Interviewer: The target is a cupin type-2 domain-containing protein from Pseudomonadota, possibly one domain of a longer chain.
Target sequence: MAKQATHYIWSDLPSEHLRGSITRRFVTSETVMVGEVKFRKGDTVPRHSHPNEQFTHVISGALKFAFGDEGEQEIVVGAGGIVVIPSGLPHSVEALEDTLEYDIFNPPRQDWIDPASGFLRG
Starting binder: MLTIEDVKELLKEKNMDDYLKEDYSIEEYEEDGKTYYAVKDEDGFPVAIAYIDDKGEIRIPNFFP

Here is the predicted structure of the unmutated complex.
């Protein structure tokens, strides 16, 4: 069997509502996941960690990240910026503006694929 | 059997201590014959869900990037 490319359109993918006004959509392969995440100004993500390595690329807006167990490293990532989050590094987020950003995860976020999260589609 | 105390301990293990604030709640619910625990923020939004999967493993999917 020949390998095949698969084409997706972001607007056709299920949109899942998280905390506040945050929404996510994602596409995954066997080894990499890409998430499209939208924030409204003032939205927050509580501190958490995951084993997946993460790249966060901000297309428009600005996110303030706090990294580490005590939030000891803070980075503001604006449009055109990208931050690399190592495996297991705790982080929290505050949207300083309405923000569009894409996340890349290796390996894919199994917790996002988990059927229990389907309750967020709505 | 999964309990609220088990959920709290699991959250600490996963560096999700921010989910244990006083004004957050943990609510049990059932869906499709399975029991789940929703961790809800101060506005009632679910920020984490804990359950036991078909293999008997305790799962707590993290929804956030």
């Amino acid at each position: 069997m020949a390998k095949q490319a698969t084409h997706y359109i972001w607007s056709d993918l299920p949109s899942e509502h998280l905390r506040g006004s945050i929404t996510r959509r994602f596409v995954t392969s066997e080894t990499v996941m890409v998430g499209e995440v939208k924030f409204r100004k003032g939205d927050t993500v509580p501190r958490h960690s995951h084993p997946n390595e993460q790249f966060t690329h901000v297309i428009s807006g600005a996110l303030k990240f706090a990294f580490g167990d005590e939030g000891e490293q803070e980075i503001v990532v604006g449009a055109g910026g990208i931050v690399v989050i190592p495996s297991g590094l705790p982080h929290s987020v505050e949207a300083l503006e309405d923000t569009l950003e894409y996340d890349i995860f290796n390996p894919p976020r199994q917790d996002w694929i988990d059927p229990a999260s389907g309750f967020l589609r709505g | 059997m999964l309990t609220i105390e088990d959920v709290k301990e699991l959250l600490k293990e996963k560096n999700m201590d921010d989910y244990l604030k006083e004004d957050y709640s943990i609510e049990e619910y059932e869906e499709d014959g399975k029991t789940y625990y929703a961790v809800k923020d101060e506005d009632g939004f679910p920020v984490a869900i804990a359950y036991i999967d078909d293999k008997g493993e305790i799962r707590i999917p993290n929804f956030f990037p």
Every structure and verdict here is computed; no binding has been measured. First edit: for predicted binding to the target, is the R59S variant an upgrade or a downgrade?

Designer: Neither; it's a predicted sideways move, so the starting design remains the incumbent. R59 sits on the binder's fourth strand and forms a salt bridge with the target's D114. Serine is short and uncharged, so it can't replace that charge pairing. The variant's own pose is too uncertain to show what compensates.

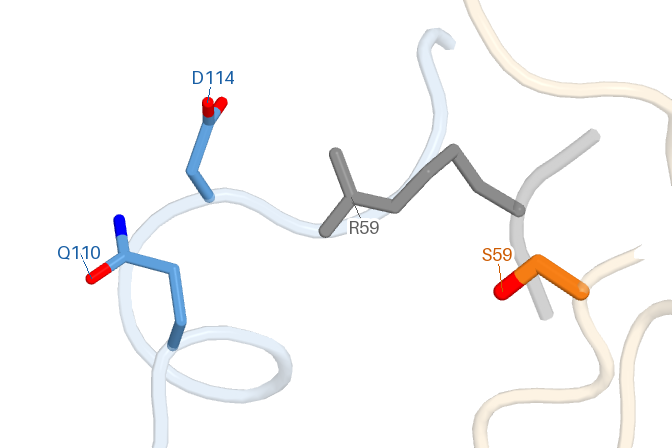
R59S, with the old side chain in gray, the new one in orange and the target's Q110 and D114 in blue. Dashes in these pictures mark polar contacts in a single prediction; some don't hold up in repeat predictions, and the text doesn't count them.

Interviewer: Is F63L/F64E likely to be harmful to binding?

Designer: Yes, likely harmful, and the incumbent stays. Both residues are in the binder's C-terminal loop. F63 packs on the target's S117 and L120, while F64 packs on L18, R19, V45, P46 and H48. My inference is that a charged glutamate suits the largely greasy surroundings of position 64 poorly. No reliable pose backs that up, and the two edits can't be separated.

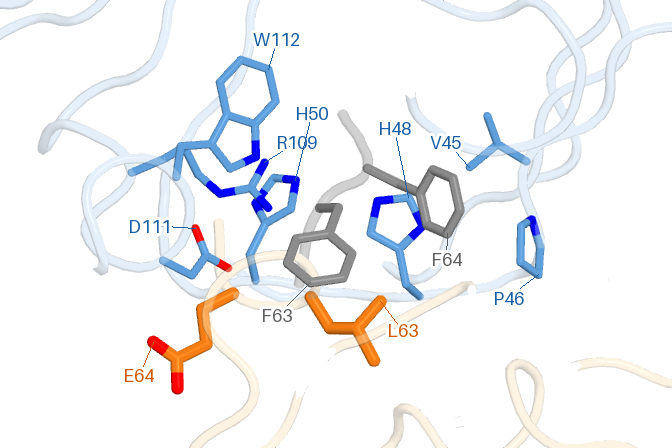
F63L and F64E laid onto the earlier design's pose, near the target's V45, P46, H48, H50, R109, D111 and W112.

Interviewer: Would you be able to tell me whether D41Q/P46H/F64L damages the predicted interface?

Designer: Yes, binding likely suffers, so none of the three is kept. D41, on strand 2, has a salt bridge with the target's R19; P46, in a loop, packs on F119; F64 has the contacts I just described. Glutamine has no charge to offer R19, which may contribute. With three edits together and no dependable pose, the blame can't be assigned.

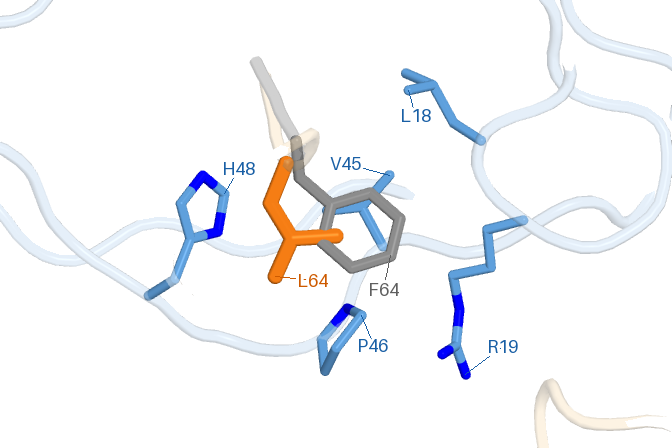
F64L from the triple variant, beside the target's L18, R19, V45, P46 and H48.

Interviewer: True or false: compared with the incumbent, P46A changes predicted binding very little.

Designer: False; binding is predicted to deteriorate, and P46 stays. This edit is alone, so the loss belongs to it. Proline packs on the target's F119, and alanine offers less surface to do so. That's the likely reason, though the new contacts can't be read with confidence.

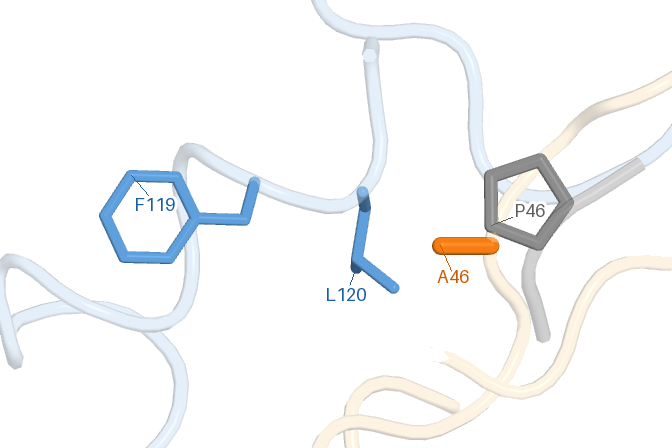
P46A, with the target's F119 and L120.

Interviewer: Is the P61A/N62T/P65I variant a predicted upgrade or a downgrade?

Designer: Neither; it comes out about level, and the incumbent stands. These edits are at the binder's C-terminal end. A61 loses P61's packing on the target's D111. T62 still packs on H48, but its backbone H-bonds to R109, D111 and W112 are gone. I65 keeps V37 and W112 and adds F39 and D103. The extra greasy contact may offset the losses, but the individual effects are hidden.

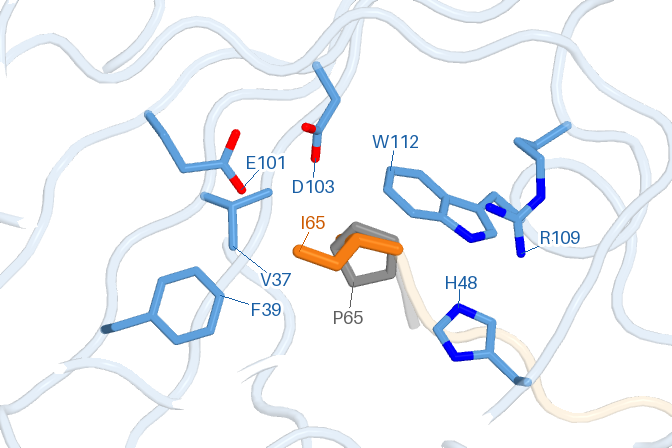
P65I, near the target's V37, F39, H48, E101, D103, R109 and W112.

Interviewer: Is F64L, alone this time, likely to be harmful to binding?

Designer: No, likely beneficial, and by a large margin. L64 is carried forward in the new incumbent. Leucine still packs on the target's L18, R19, V45 and P46, and its backbone still H-bonds to R109. It gives up the packing on H48 and the backbone H-bond there. A smaller greasy side chain probably suits this patch better than a bulky aromatic ring. It also means F64L alone doesn't explain the earlier triple variant's poor result.

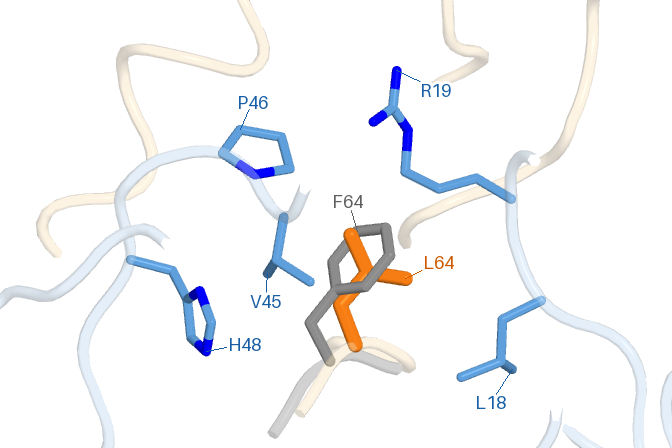
F64L as a single edit, against the target's L18, R19, V45, P46 and H48.

Interviewer: Would you be able to tell me whether N15E/F45Y damages the predicted interface?

Designer: Yes, binding likely suffers, so both edits are dropped. N15, in a loop, H-bonds to the target's S49 and packs on P90; E15 instead lies close to D69, another negative charge. F45, in a different loop, packs on H17, L18, R19, F119 and L120, but Y45 keeps only L18 and R19. Repulsion at D69 is a plausible contributor, though the pair doesn't isolate it.

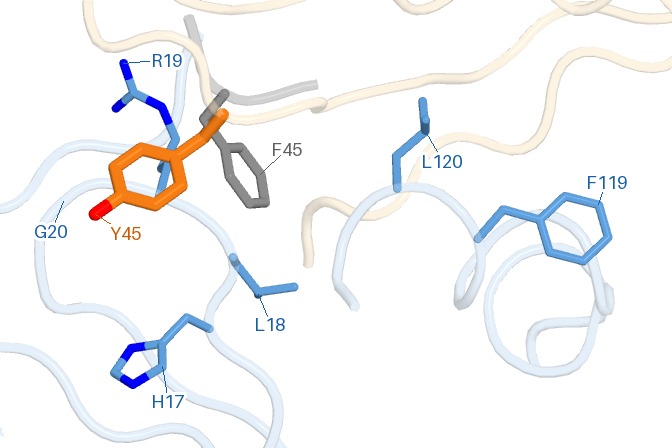
F45Y, with the target's H17, L18, R19, G20, F119 and L120.

Interviewer: True or false: compared with the incumbent, Y19R/D41E/P61K changes predicted binding very little.

Designer: False; binding is predicted to deteriorate badly, and the incumbent is unchanged. Y19, on helix 2, packs on the target's P46. D41 pairs with R19, and P61 packs on D111 and D114. D41E keeps the negative charge, and K61 would even bring a positive charge near two aspartates, so simple charge matching doesn't explain the drop. The variant has no trustworthy pose to settle it.

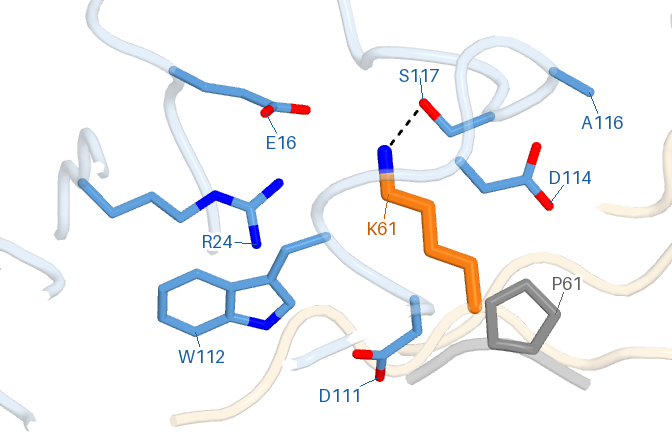
P61K, near the target's E16, R24, D111, W112, D114, A116 and S117.

Interviewer: Back to position 59. Is R59Q a predicted upgrade or a downgrade?

Designer: A downgrade, and a large one; R59 stays. Q59 loses the salt bridge with the target's D114 and makes no lasting contact of its own. Elsewhere, D17 loses its salt bridge with R47. Losing the charge may hurt, but R59S was about neutral in the earlier design, so that can't be the whole story. The contacts don't resolve the difference.

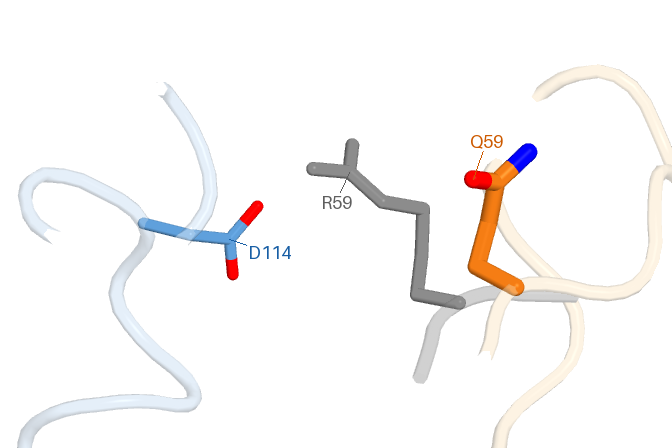
R59Q, facing the target's D114.

Interviewer: Is K21A/P46A/F63L likely to be harmful to binding?

Designer: Yes, likely harmful, and nothing is carried forward. K21 is in a loop with only marginal contact to the target's P46. A46 loses P46's packing on F119, leaving slight contact with L120 and R121. L63 keeps its backbone H-bond to R24 and its packing on S117, but loses A116, F119 and L120. Reduced greasy contact fits the result, and P46A was also unfavorable alone, but the shares remain unknown.

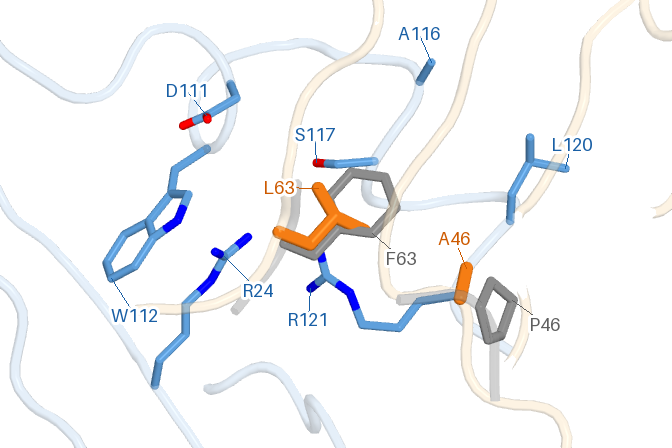
F63L and P46A, with the target's R24, D111, W112, A116, S117, L120 and R121.

Interviewer: Would you be able to tell me whether N15H/I60L damages the predicted interface?

Designer: No, it likely benefits binding, and both edits enter the new incumbent. H15 keeps the H-bond to the target's S49 and the packing on P90, and adds packing on S49. Its larger ring may help cover that spot. I60, on strand 4, has no steady target contact before or after becoming leucine, so any contribution from it would be indirect. The two aren't tested apart.

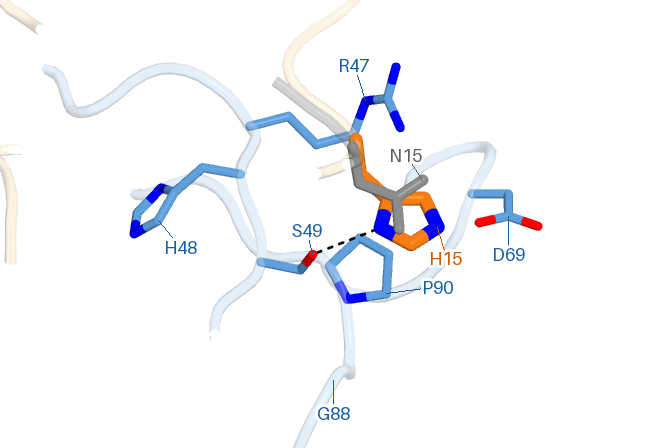
N15H, among the target's R47, H48, S49, D69, G88 and P90.

Interviewer: True or false: compared with the incumbent, I49M changes predicted binding very little.

Designer: False; binding is predicted to deteriorate, and I49 stays. On strand 3, both isoleucine and methionine pack on the target's A116 and F119. The losses are nearby: F45 and F63 no longer pack on F119, and Y51 no longer packs on A116. Perhaps the longer side chain disturbs its neighbors.

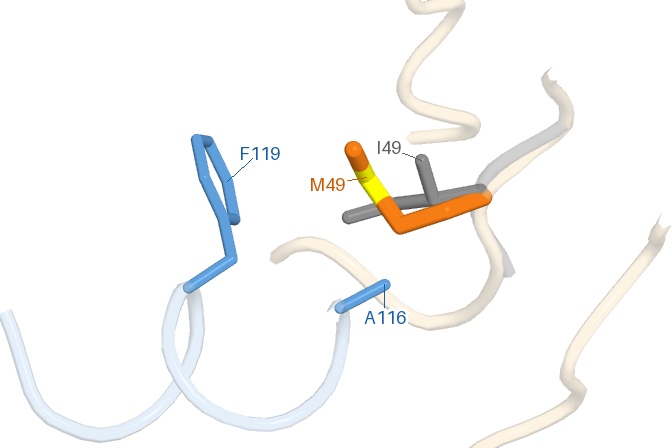
I49M, with the target's A116 and F119.

Interviewer: Is E42Q/P61N a predicted upgrade or a downgrade?

Designer: A downgrade, so the incumbent stays. E42, in a loop, loses its salt bridge with the target's R19 when its charge is removed. N61 keeps packing on D111 and gains H-bonds to the backbone of D114 and P115. The lost charge pairing may outweigh that gain, but the pair can't prove it.

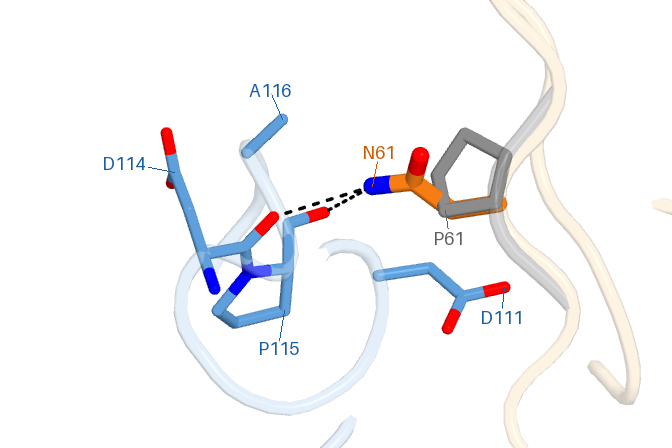
P61N, beside the target's D111, D114, P115 and A116.

Interviewer: Is Y24A/I52K likely to be harmful to binding?

Designer: No, likely neutral, and the incumbent is retained. Y24, in a loop, H-bonds to the target's R19, and alanine can't. I52, on strand 3, has no steady contact with the target, and neither does K52. The Y24 H-bond looks dispensable, unless the two edits offset each other.

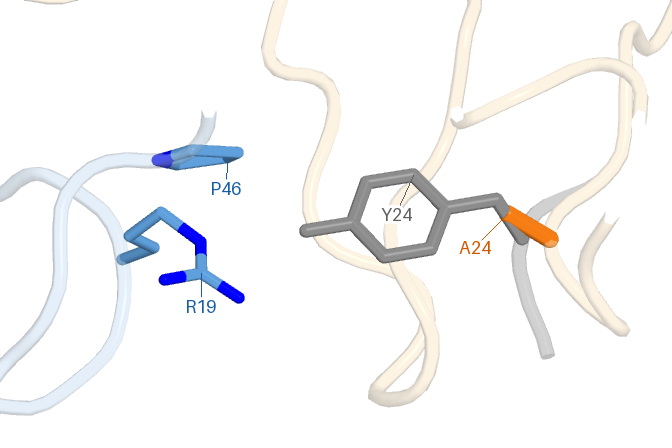
Y24A, near the target's R19 and P46.

Interviewer: Would you be able to tell me whether E31K/F45M/I49V damages the predicted interface?

Designer: No, binding likely holds, but without a gain, so the edits aren't kept. K31, on strand 1, newly packs on the target's F119. M45 keeps R19 and picks up H17, while losing L18, F119 and L120. V49 trades A116 and F119 for L120. The greasy contacts are rearranged rather than abolished, which may explain the near tie.

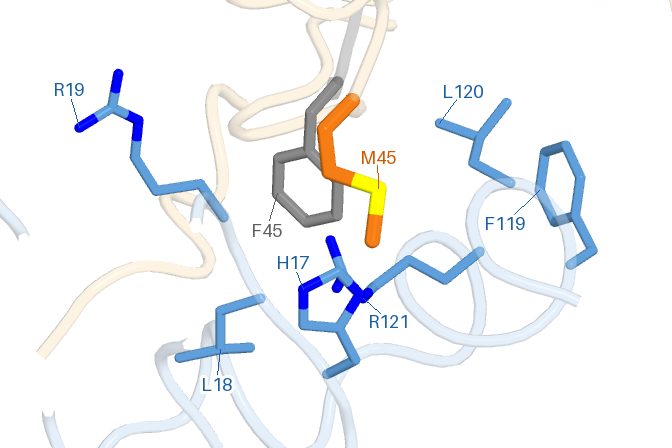
F45M in the variant with E31K and I49V, near the target's H17, L18, R19, F119, L120 and R121.

Interviewer: True or false: compared with the incumbent, M16Q/F45V/P46Y changes predicted binding very little.

Designer: False; binding is predicted to deteriorate sharply, and the incumbent holds. M16, on helix 2, packs on the target's H48; F45 packs on L18, R19, F119 and L120; P46 packs on F119. Glutamine is more polar and valine is smaller, so weaker greasy packing is a possible cause. There's no firm pose to confirm it or divide the blame.

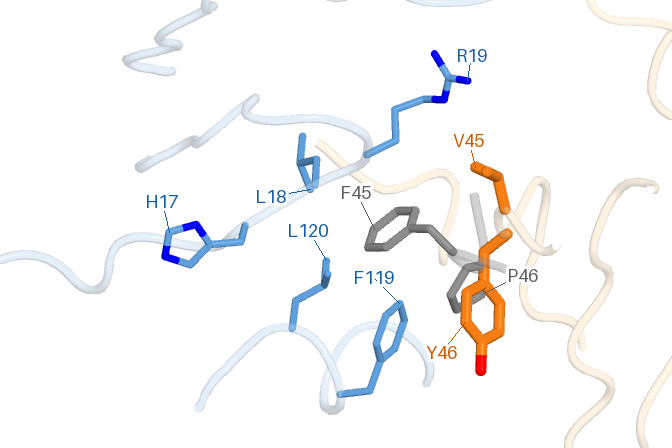
F45V and P46Y laid onto the earlier design's pose, with the target's H17, L18, R19, F119 and L120.

Interviewer: Is F45M/I49V/P61N a predicted upgrade or a downgrade?

Designer: An upgrade, and all three edits are carried forward. M45 retains the target's L18 and R19 but loses F119 and L120; V49 packs on L120. N61 keeps D111 and D114 and adds H-bonds to D114 and S117. Those polar contacts may help, since proline's side chain can't H-bond. But P61N came with a loss alongside E42Q, so the credit belongs to the combination.

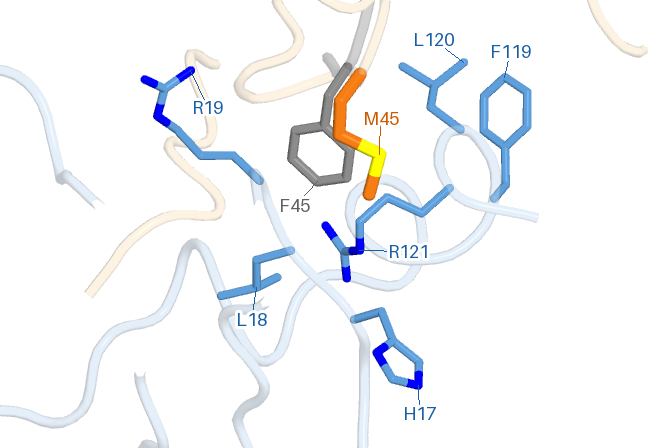
F45M in the variant with I49V and P61N, near the target's H17, L18, R19, F119, L120 and R121.

Interviewer: Which design is best overall, then?

Designer: This last incumbent, predicted to be far better than the start. It carries N15H, F45M, I49V, I60L, P61N and F64L.
Final binder: MLTIEDVKELLKEKHMDDYLKEDYSIEEYEEDGKTYYAVKDEDGMPVAVAYIDDKGEIRLNNFLP

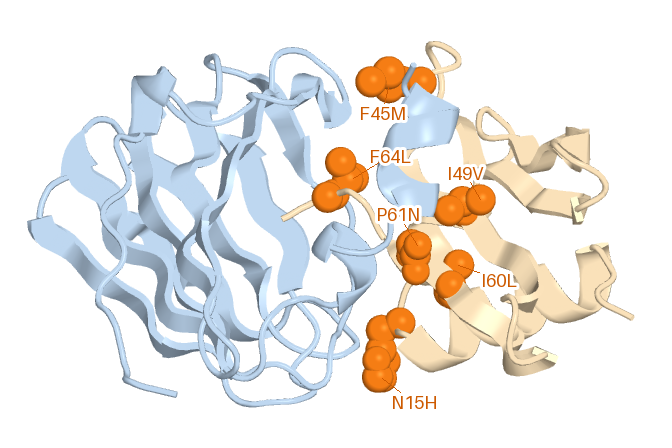
The whole final complex, with the target in pale blue, the binder in pale orange and the side chains changed from the start as orange spheres.

Interviewer: What does this target want from a binder?

Designer: The predictions favor a medium-sized greasy side chain at 64, against the target's L18, R19 and V45; leucine there is the clearest gain. They favor keeping proline at 46, near F119 and L120, where alanine loses out. At 49, valine is acceptable in combination, while methionine alone is unfavorable. Position 45 tolerates methionine in the right company.

Around the target's R19, acidic D41 and E42 make sensible charge partners, though their replacements were only tested in groups. R59 is best kept opposite D114: glutamine is heavily penalized, even if serine once broke even. Near S49, histidine at 15 looks promising and glutamate risky beside D69, both with the caveat of paired edits. Asparagine at 61 can H-bond to D114 and S117, but its benefit depends on context.

So the predictions favor compact greasy packing, matched charges at R19 and D114, and restraint about changing several contact residues at once.